# Design review: a minibinder for a Gemmatimonadota LexA domain protein

The binder covered one face of a helix near the target's N-terminus, where valine, threonine and methionine side chains lay between charged ends. It also reached a neighboring leucine patch and the C-terminal tail. The target was a LexA repressor DNA-binding domain-containing protein from Gemmatimonadota, and the binder was an 81-residue helical miniprotein.

Target sequence: MFEMNEVQSTVSEMQRNTFLRRIAEVSQEDPNRWVPVGIIGEELGLPYEVALAIVDRLREEGFVRRGGGGRLEPPHGPRVHILPQGVEHLRALDEGQNG

Starting binder: SLLENEIGMMLAAQALKNGPGVDADSMRRVLDMIEKTAAKQKHYRKNKKVLLKAYIKRVKDPELRKKAERLYRKIEALEAQ

Here is the predicted structure of the unmutated complex.
């Protein structure tokens, strides 16, 4: 069912944006503040593996950088910090697609 | 408040994807929340339409279907502005 694939993609997009916004809030948009992604996933009610997949997507998009030392057990997980492109993405969302 | 709106939309999207498995009172609240944020969250208007259209095709409760259809048309009107 191709329509359900579009629905899943839409849900994933919203999950990714929410996750990124929470990273930005916890870090206060400071790229020197590292954020454990498992904690954010737990706050958002997302399974740990879903949180990891979202972080991989955010990293691939250039919105976050993953730290090298984050081999923590769930719920902590790897750590990330927000990049300028991630902050810009959120700012564009707040301005709306017509702006 | 910004994050609260984003969390609400994330949960609403999951509820619409689940569709008929969500109880009527919960779905009514989901549709109300989508309506309340439709004017402010311009960037999600297309996404909301995708979710609503898929839900309308699957919903069996006629009152929820009418509510979702009205909301779909409202979002279309907002996009036309």

All structures here, and the binding verdicts drawn from their interfaces, were computed rather than measured. Each step edited the template, meaning the best design so far, and was judged against it. Only an improvement replaced the template.

## Step 1: Lys42→Asn/Tyr44→Thr

In a binder loop, Lys42 grazed target Gly96 and Asn98, while Tyr44 lay against target Met14 and hydrogen-bonded to target Asn17. For this binder, the pair was predicted to hinder binding severely. No reliable complex emerged. Threonine was probably too short to replace the tyrosine, though either edit could have contributed.

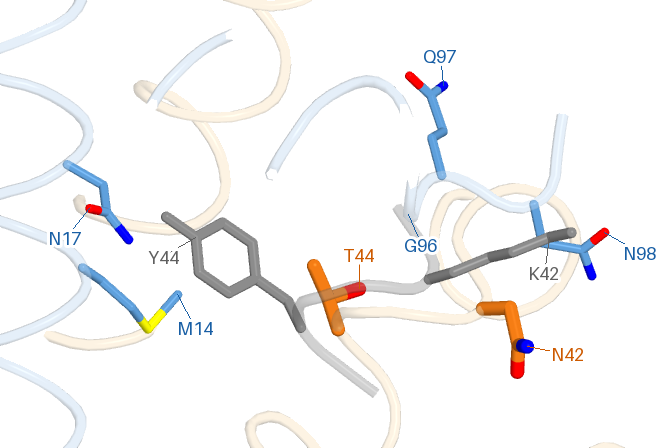
Lys42→Asn/Tyr44→Thr, with old side chains in gray, new ones in orange, and target Met14, Asn17 and Gly96 to Asn98 in blue. Only one of the repeated predictions is pictured each time, with dashes for its possible hydrogen bonds; the text goes by what most predictions agree on, which may be fewer bonds.

## Step 2: Gln14→Met/His43→Asn

Gln14, on binder helix 1, skimmed target Val11 and Gln15, and the loop's His43 rested on target Leu93 and Gln97. Predicted binding went up, and both edits entered the template. The methionine reached target Leu46, while Asn43 hydrogen-bonded to the backbone of target Leu93 and touched Gly96 and Gln97. Added hydrophobic contact, the new bond, or both may have helped.

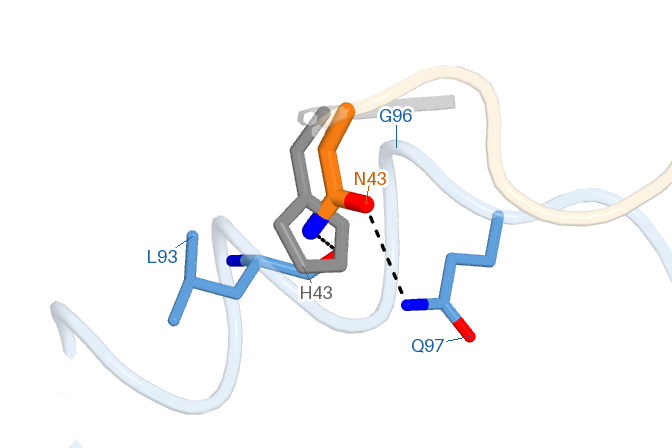
His43→Asn beside target Leu93, Gly96 and Gln97.

## Step 3: Tyr44→Trp/Ala54→Gly

Binder Tyr44 bridged target Met14 and Asn17, and Ala54, on helix 3, brushed target Val7. Upon these edits, the modelled complex formed far less readily, with no dependable arrangement. Tryptophan may have fitted the tyrosine's site poorly, and glycine may have loosened the helix.

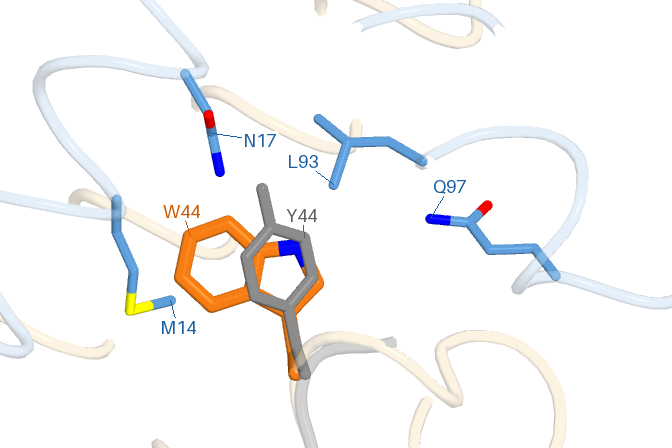
Tyr44→Trp laid onto the template's pose, near target Met14, Asn17, Leu93 and Gln97.

## Step 4: Tyr55→Ile

Tyr55, on binder helix 3, made no lasting contact with the target. Isoleucine here favored binding in the prediction and was kept. It also stayed off the target, but binder Met10, Met14 and Lys17 gained packing against target Met14, Val11 and Gln8, respectively. Lys17 lost its hydrogen bond to that glutamine, and binder Leu3 left target Arg22. The benefit was presumably indirect, perhaps a resettling of the binder's helices.

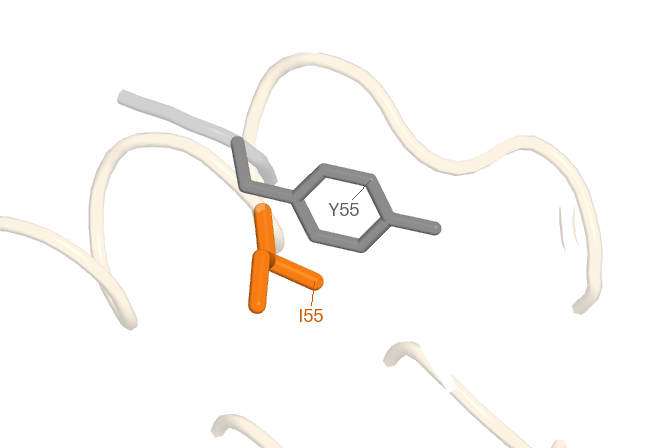
Tyr55→Ile, with no target residue close enough to draw.

## Step 5: Leu3→Phe/Glu6→Asp

On binder helix 1, Leu3 touched target Arg21 and Glu25, while Glu6 lay against target Met14 and formed a salt bridge with Arg21. The edits greatly weakened predicted binding, leaving the binder's placement uncertain. Aspartate kept the charge but may have lacked the reach, and phenylalanine may have crowded the site.

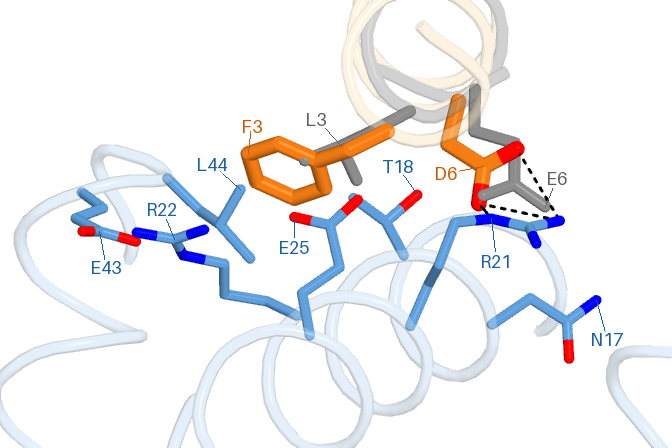
Leu3→Phe/Glu6→Asp near target Thr18, Arg21, Arg22 and Glu25.

## Step 6: Ala13→Met/Lys17→Tyr

Further along helix 1, Ala13 sat against target Thr10 and Val11, and Lys17 against target Gln8 and Val11. So edited, the binder was expected to bind much less readily. No trustworthy pose remained, possibly because the bulkier side chains held the two helices apart.

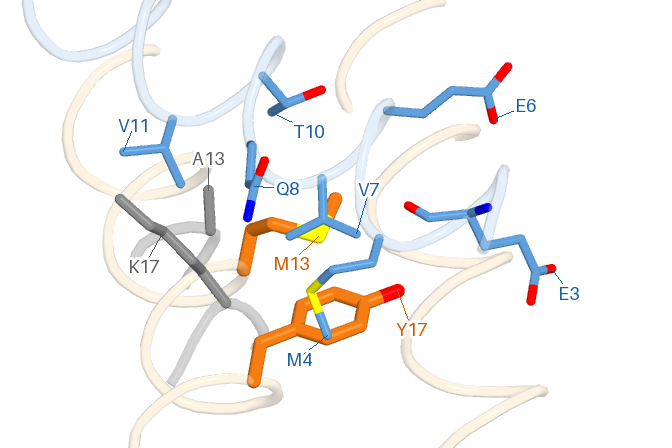
Ala13→Met/Lys17→Tyr laid onto the template's pose, near target Val7, Gln8, Thr10 and Val11.

## Step 7: Gln41→Gly

The binder's loop residue Gln41 leaned on target Gln97. For this binder, glycine hindered computed binding sharply, and the complex could not be modelled with confidence. Besides removing a contact, the edit may have made the loop carrying Asn43 and Tyr44 too flexible.

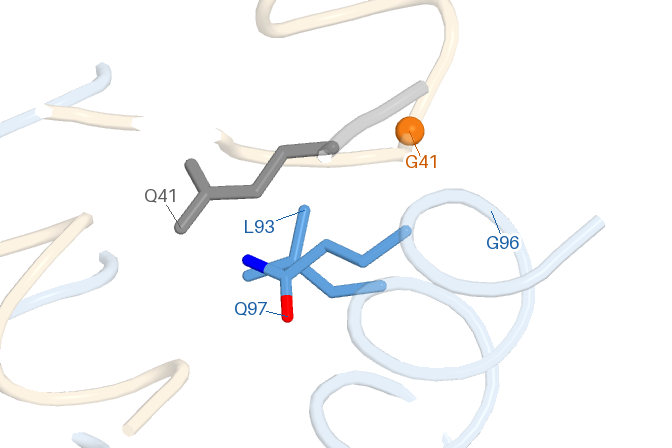
Gln41→Gly laid onto the template's pose, near target Leu93, Gly96 and Gln97.

## Step 8: Lys42→Arg

Binder Lys42 touched the target's last residue, Gly99. With arginine, predicted binding went down steeply. The new side chain only grazed target Gln97. Since the charge was preserved, the larger guanidinium group may have been at fault, but so small a contact change explained little.

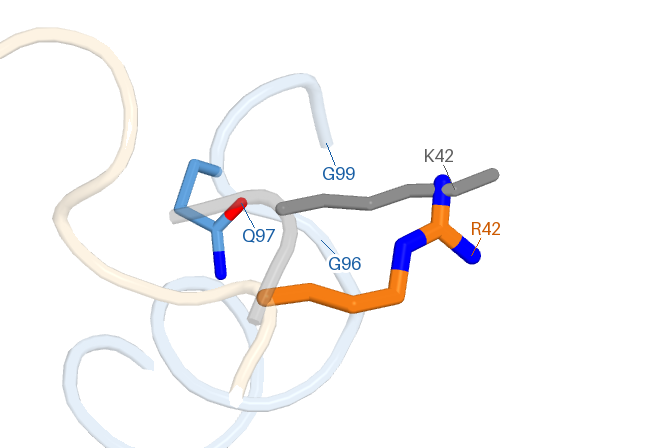
Lys42→Arg beside target Gly96, Gln97 and Gly99.

## Step 9: Asn43→His/Asn47→Leu

Binder Asn43 hydrogen-bonded to the backbone of target Leu93, and Asn47, on helix 3, to target Thr10 and Glu13. Upon these edits, the complex was predicted to form far less readily, and its geometry was unresolved. Leucine's side chain could make no hydrogen bonds, a likely cost, though restoring histidine may also have hurt.

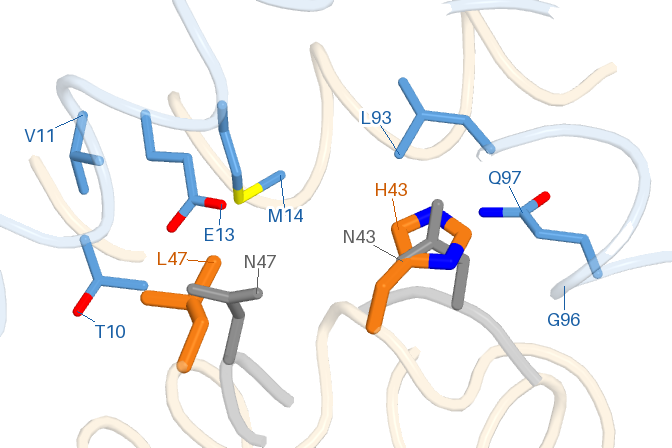
Asn43→His/Asn47→Leu near target Thr10, Glu13, Leu93 and Gln97.

## Step 10: Lys53→Met

Lys53, on binder helix 3, had no regular partner on the target. Methionine here strongly disfavored modelled binding. It found no partner either, so contacts did not explain the drop. Losing a positive charge near target Glu3 was one possible cause.

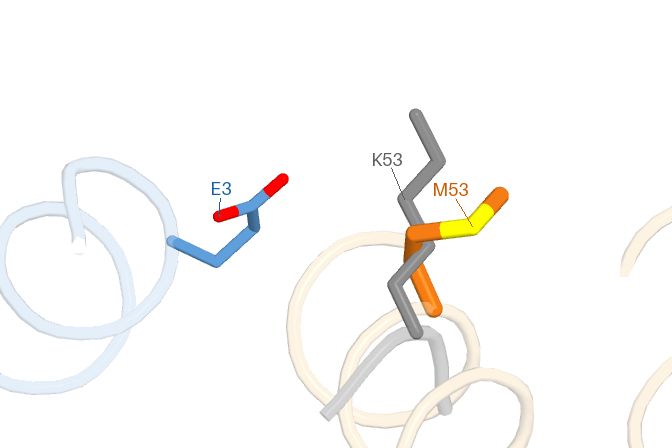
Lys53→Met near target Glu3.

## Step 11: Leu2→Ile/Ser26→Leu

Leu2, at the start of binder helix 1, touched target Arg21, Asp94 and Gln97, while Ser26, on helix 2, lay outside the interface. The pair greatly strengthened predicted binding and joined the template. Ile2 retained only the Arg21 contact and Leu26 made none, so the contacts did not account for the gain. Leucine may have stabilized helix 2, but neither edit was tested alone.

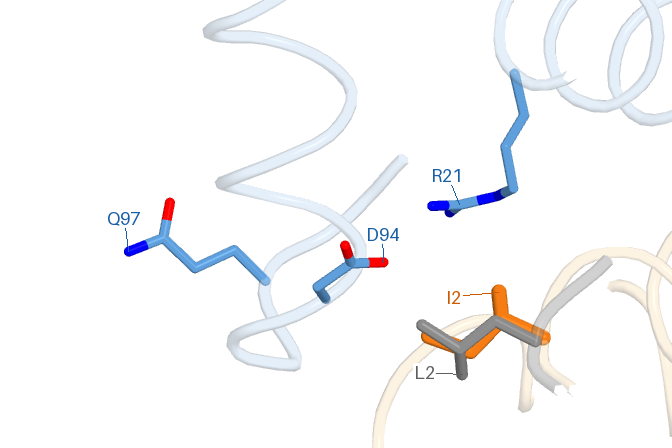
Leu2→Ile beside target Arg21, Asp94 and Gln97.

## Step 12: Ile7→Thr

Ile7, on binder helix 1, rested on target Thr18 and Leu44. Carrying threonine, the binder was expected to bind about as before, so the template kept isoleucine. Thr7 only brushed those residues, and binder Lys17 left target Val7. New contacts from binder Leu3 to target Thr18 and from Asn43 to target Gln97 may have compensated.

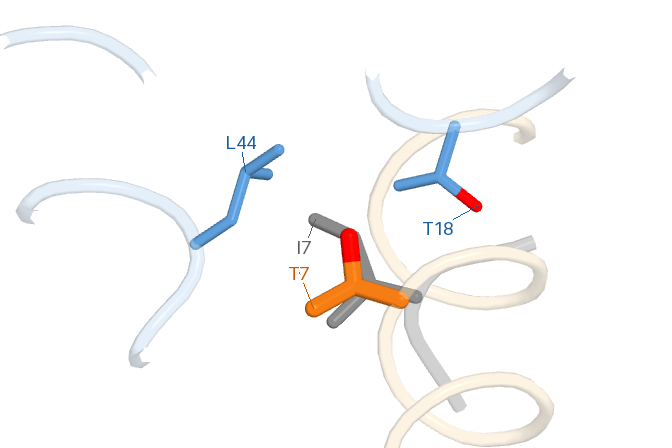
Ile7→Thr beside target Thr18 and Leu44.

## Step 13: Ile2→Leu/Asn47→Asp

Binder Ile2 touched target Arg21, and Asn47 hydrogen-bonded to target Thr10 and Glu13. For this binder, the edits were computed to hinder binding badly, and no convincing pose was found. Aspartate would have replaced a hydrogen-bond donor with a negative charge beside target Glu13, a plausible cause, although the reversion at position 2 could have shared the blame.

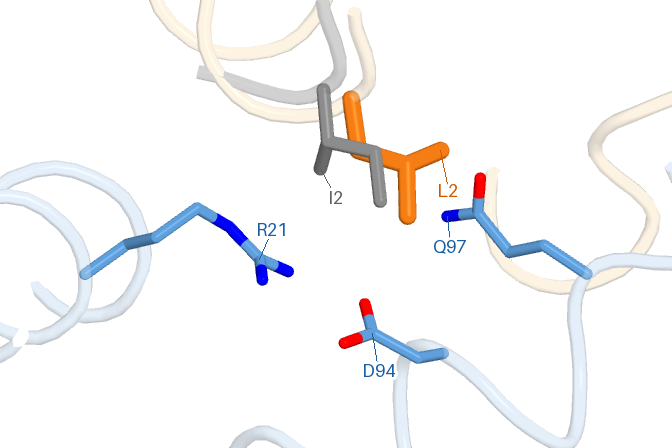
Ile2→Leu near target Arg21, Asp94 and Gln97.

## Step 14: Gly21→Pro/Asn47→Phe

Gly21 lay in a binder loop without a steady target contact, while Asn47 bonded to target Thr10 and Glu13. Predicted binding went far down, with no settled placement. Phenylalanine probably put too much nonpolar bulk in a polar site, and proline may have strained the loop.

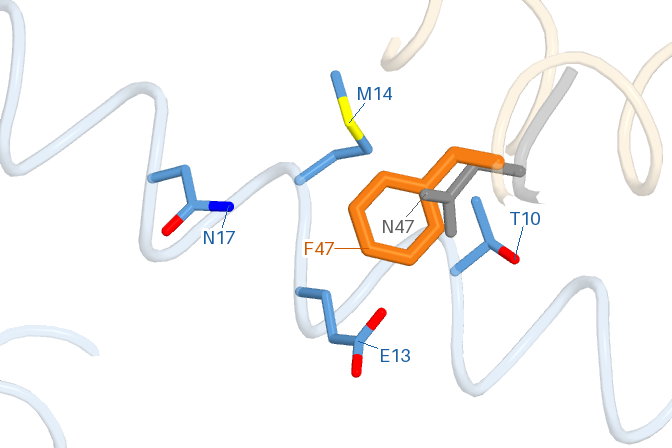
Asn47→Phe near target Thr10, Glu13, Met14 and Asn17.

## Step 15: Lys53→Arg/Lys66→Ala

Binder Lys53 now lightly touched target Glu3, and Lys66, on helix 4, was clear of the interface. Upon these edits, the modelled complex formed about as readily, and the template stood. Neither new residue held a target contact. Retaining the charge at position 53 may have been sufficient.

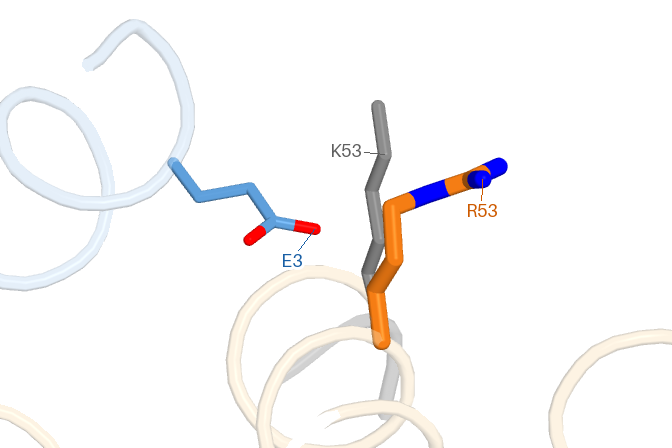
Lys53→Arg near target Glu3.

## Step 16: Met27→Ala/Lys53→Arg

Met27, on binder helix 2, made no stable target contact, and Lys53 skimmed target Glu3. The pair had a roughly neutral influence on predicted binding and was not kept. Arg53 formed a salt bridge with target Glu6, and binder Lys42 and Asn43 gained contacts with target Gln97, while Leu51 left target Thr10. Ala27 stayed off the target. Gains and losses may have cancelled.

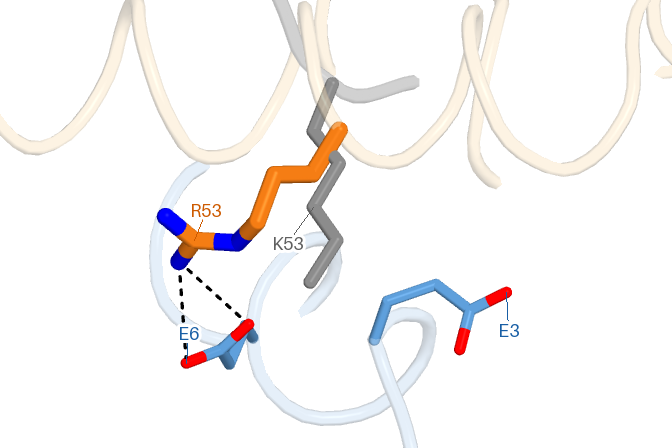
Lys53→Arg near target Glu3 and Glu6.

## Step 17: Ile7→Val/Ala13→Phe

Binder Ile7 lay against target Thr18 and Leu44, and Ala13 against target Thr10 and Val11. The edits weakened computed binding drastically, yielding no reliable complex. Because position 7 had tolerated threonine, which resembles valine in shape, crowding by phenylalanine was the likelier cause.

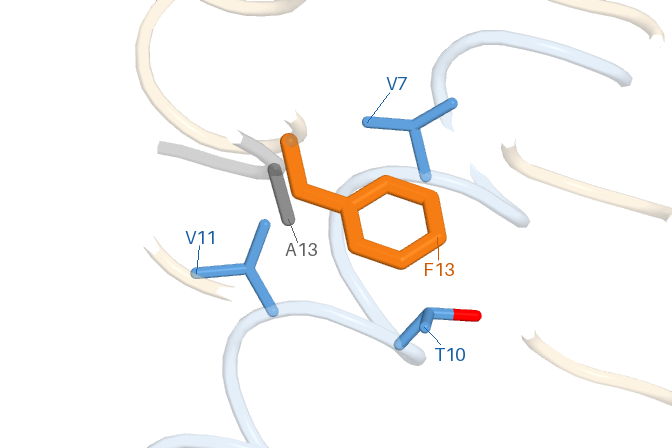
Ala13→Phe beside target Val7, Thr10 and Val11.

## Step 18: Met14→Gln/Asn43→His

Binder Met14 touched target Val11, Gln15 and Leu46, and Asn43 bonded to the backbone of target Leu93. With both starting residues restored, the binder was expected to bind far less readily. Gln14 merely brushed target Val11, and His43 touched target Leu93 without the bond. Binder Glu6 lost its backbone hydrogen bond to target Thr18, and Met10 and Ala13 left target Leu46 and Thr10, respectively, though Ile2 gained target Asp94. Helix 1 seemed less well seated, which supported step 2 without separating its edits.

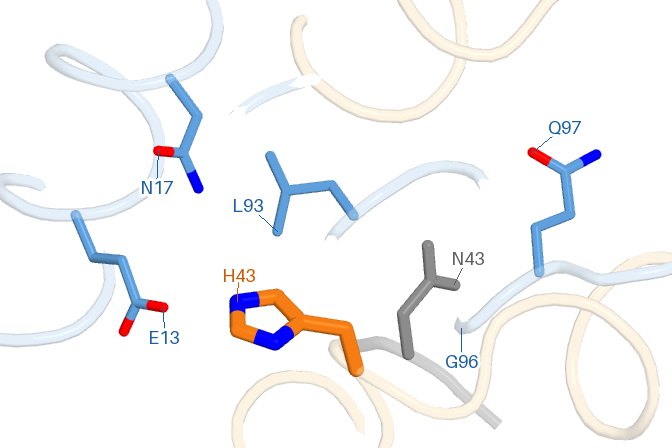
Asn43→His near target Leu93, Gly96 and Gln97.

## Step 19: Glu6→His

Binder Glu6 touched target Met14, made a backbone hydrogen bond with target Thr18 and formed a salt bridge with target Arg21. For this binder, histidine was predicted to hinder binding severely. No credible pose was obtained, most likely because the charge pairing was lost.

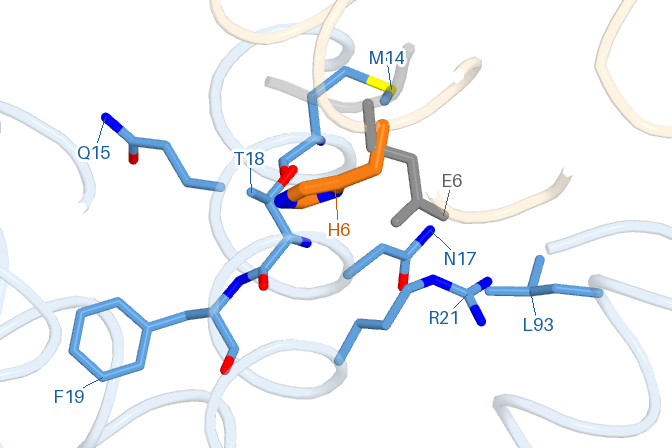
Glu6→His laid onto the template's pose, near target Met14, Asn17, Thr18 and Arg21.

## The resulting design

The best design came from step 11. It carried Leu2→Ile/Gln14→Met/Ser26→Leu/His43→Asn/Tyr55→Ile and was predicted to bind far better than the starting binder, with a confidently modelled interface.

Final binder: SILENEIGMMLAAMALKNGPGVDADLMRRVLDMIEKTAAKQKNYRKNKKVLLKAIIKRVKDPELRKKAERLYRKIEALEAQ

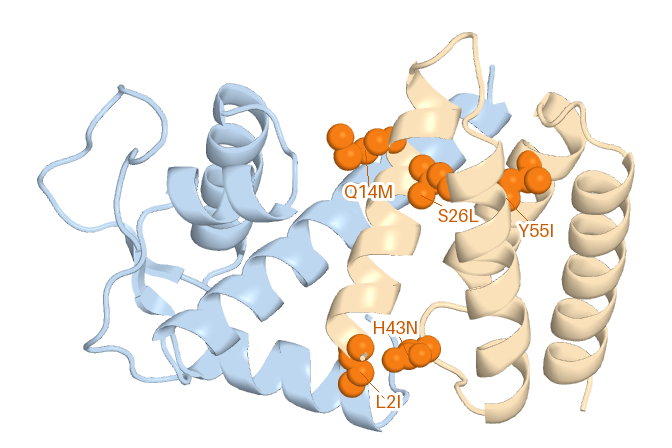
The final complex, with the target in pale blue, the binder in pale orange and side chains changed from the start as orange spheres.

## What this target wants

The predictions favored a largely hydrophobic face on binder helix 1, with methionines at 9, 10 and 14 covering target Val11, Met14, Gln15, Thr18 and Leu46. They favored glutamate at binder position 6, opposite target Arg21, and apparently a small residue at 13, while position 7 accepted threonine. Binder Lys17 met target Gln8, and Lys57 paired with target Glu3, though neither was tested alone.

In the binder's loop and helix 3, the favored design hydrogen-bonded through Asn43, Tyr44 and Asn47 and kept a positive charge at 53. Positions outside the interface also counted: Ile55 improved predicted binding alone, and Leu26 did so together with Ile2 at the interface's edge.

The clearest binder edits to avoid were Glu6→His, Gln41→Gly, Lys42→Arg and Lys53→Met. On the weaker evidence of paired edits, the predictions also disfavored shortening Glu6, adding bulk at 13, and replacing Tyr44 or Asn47.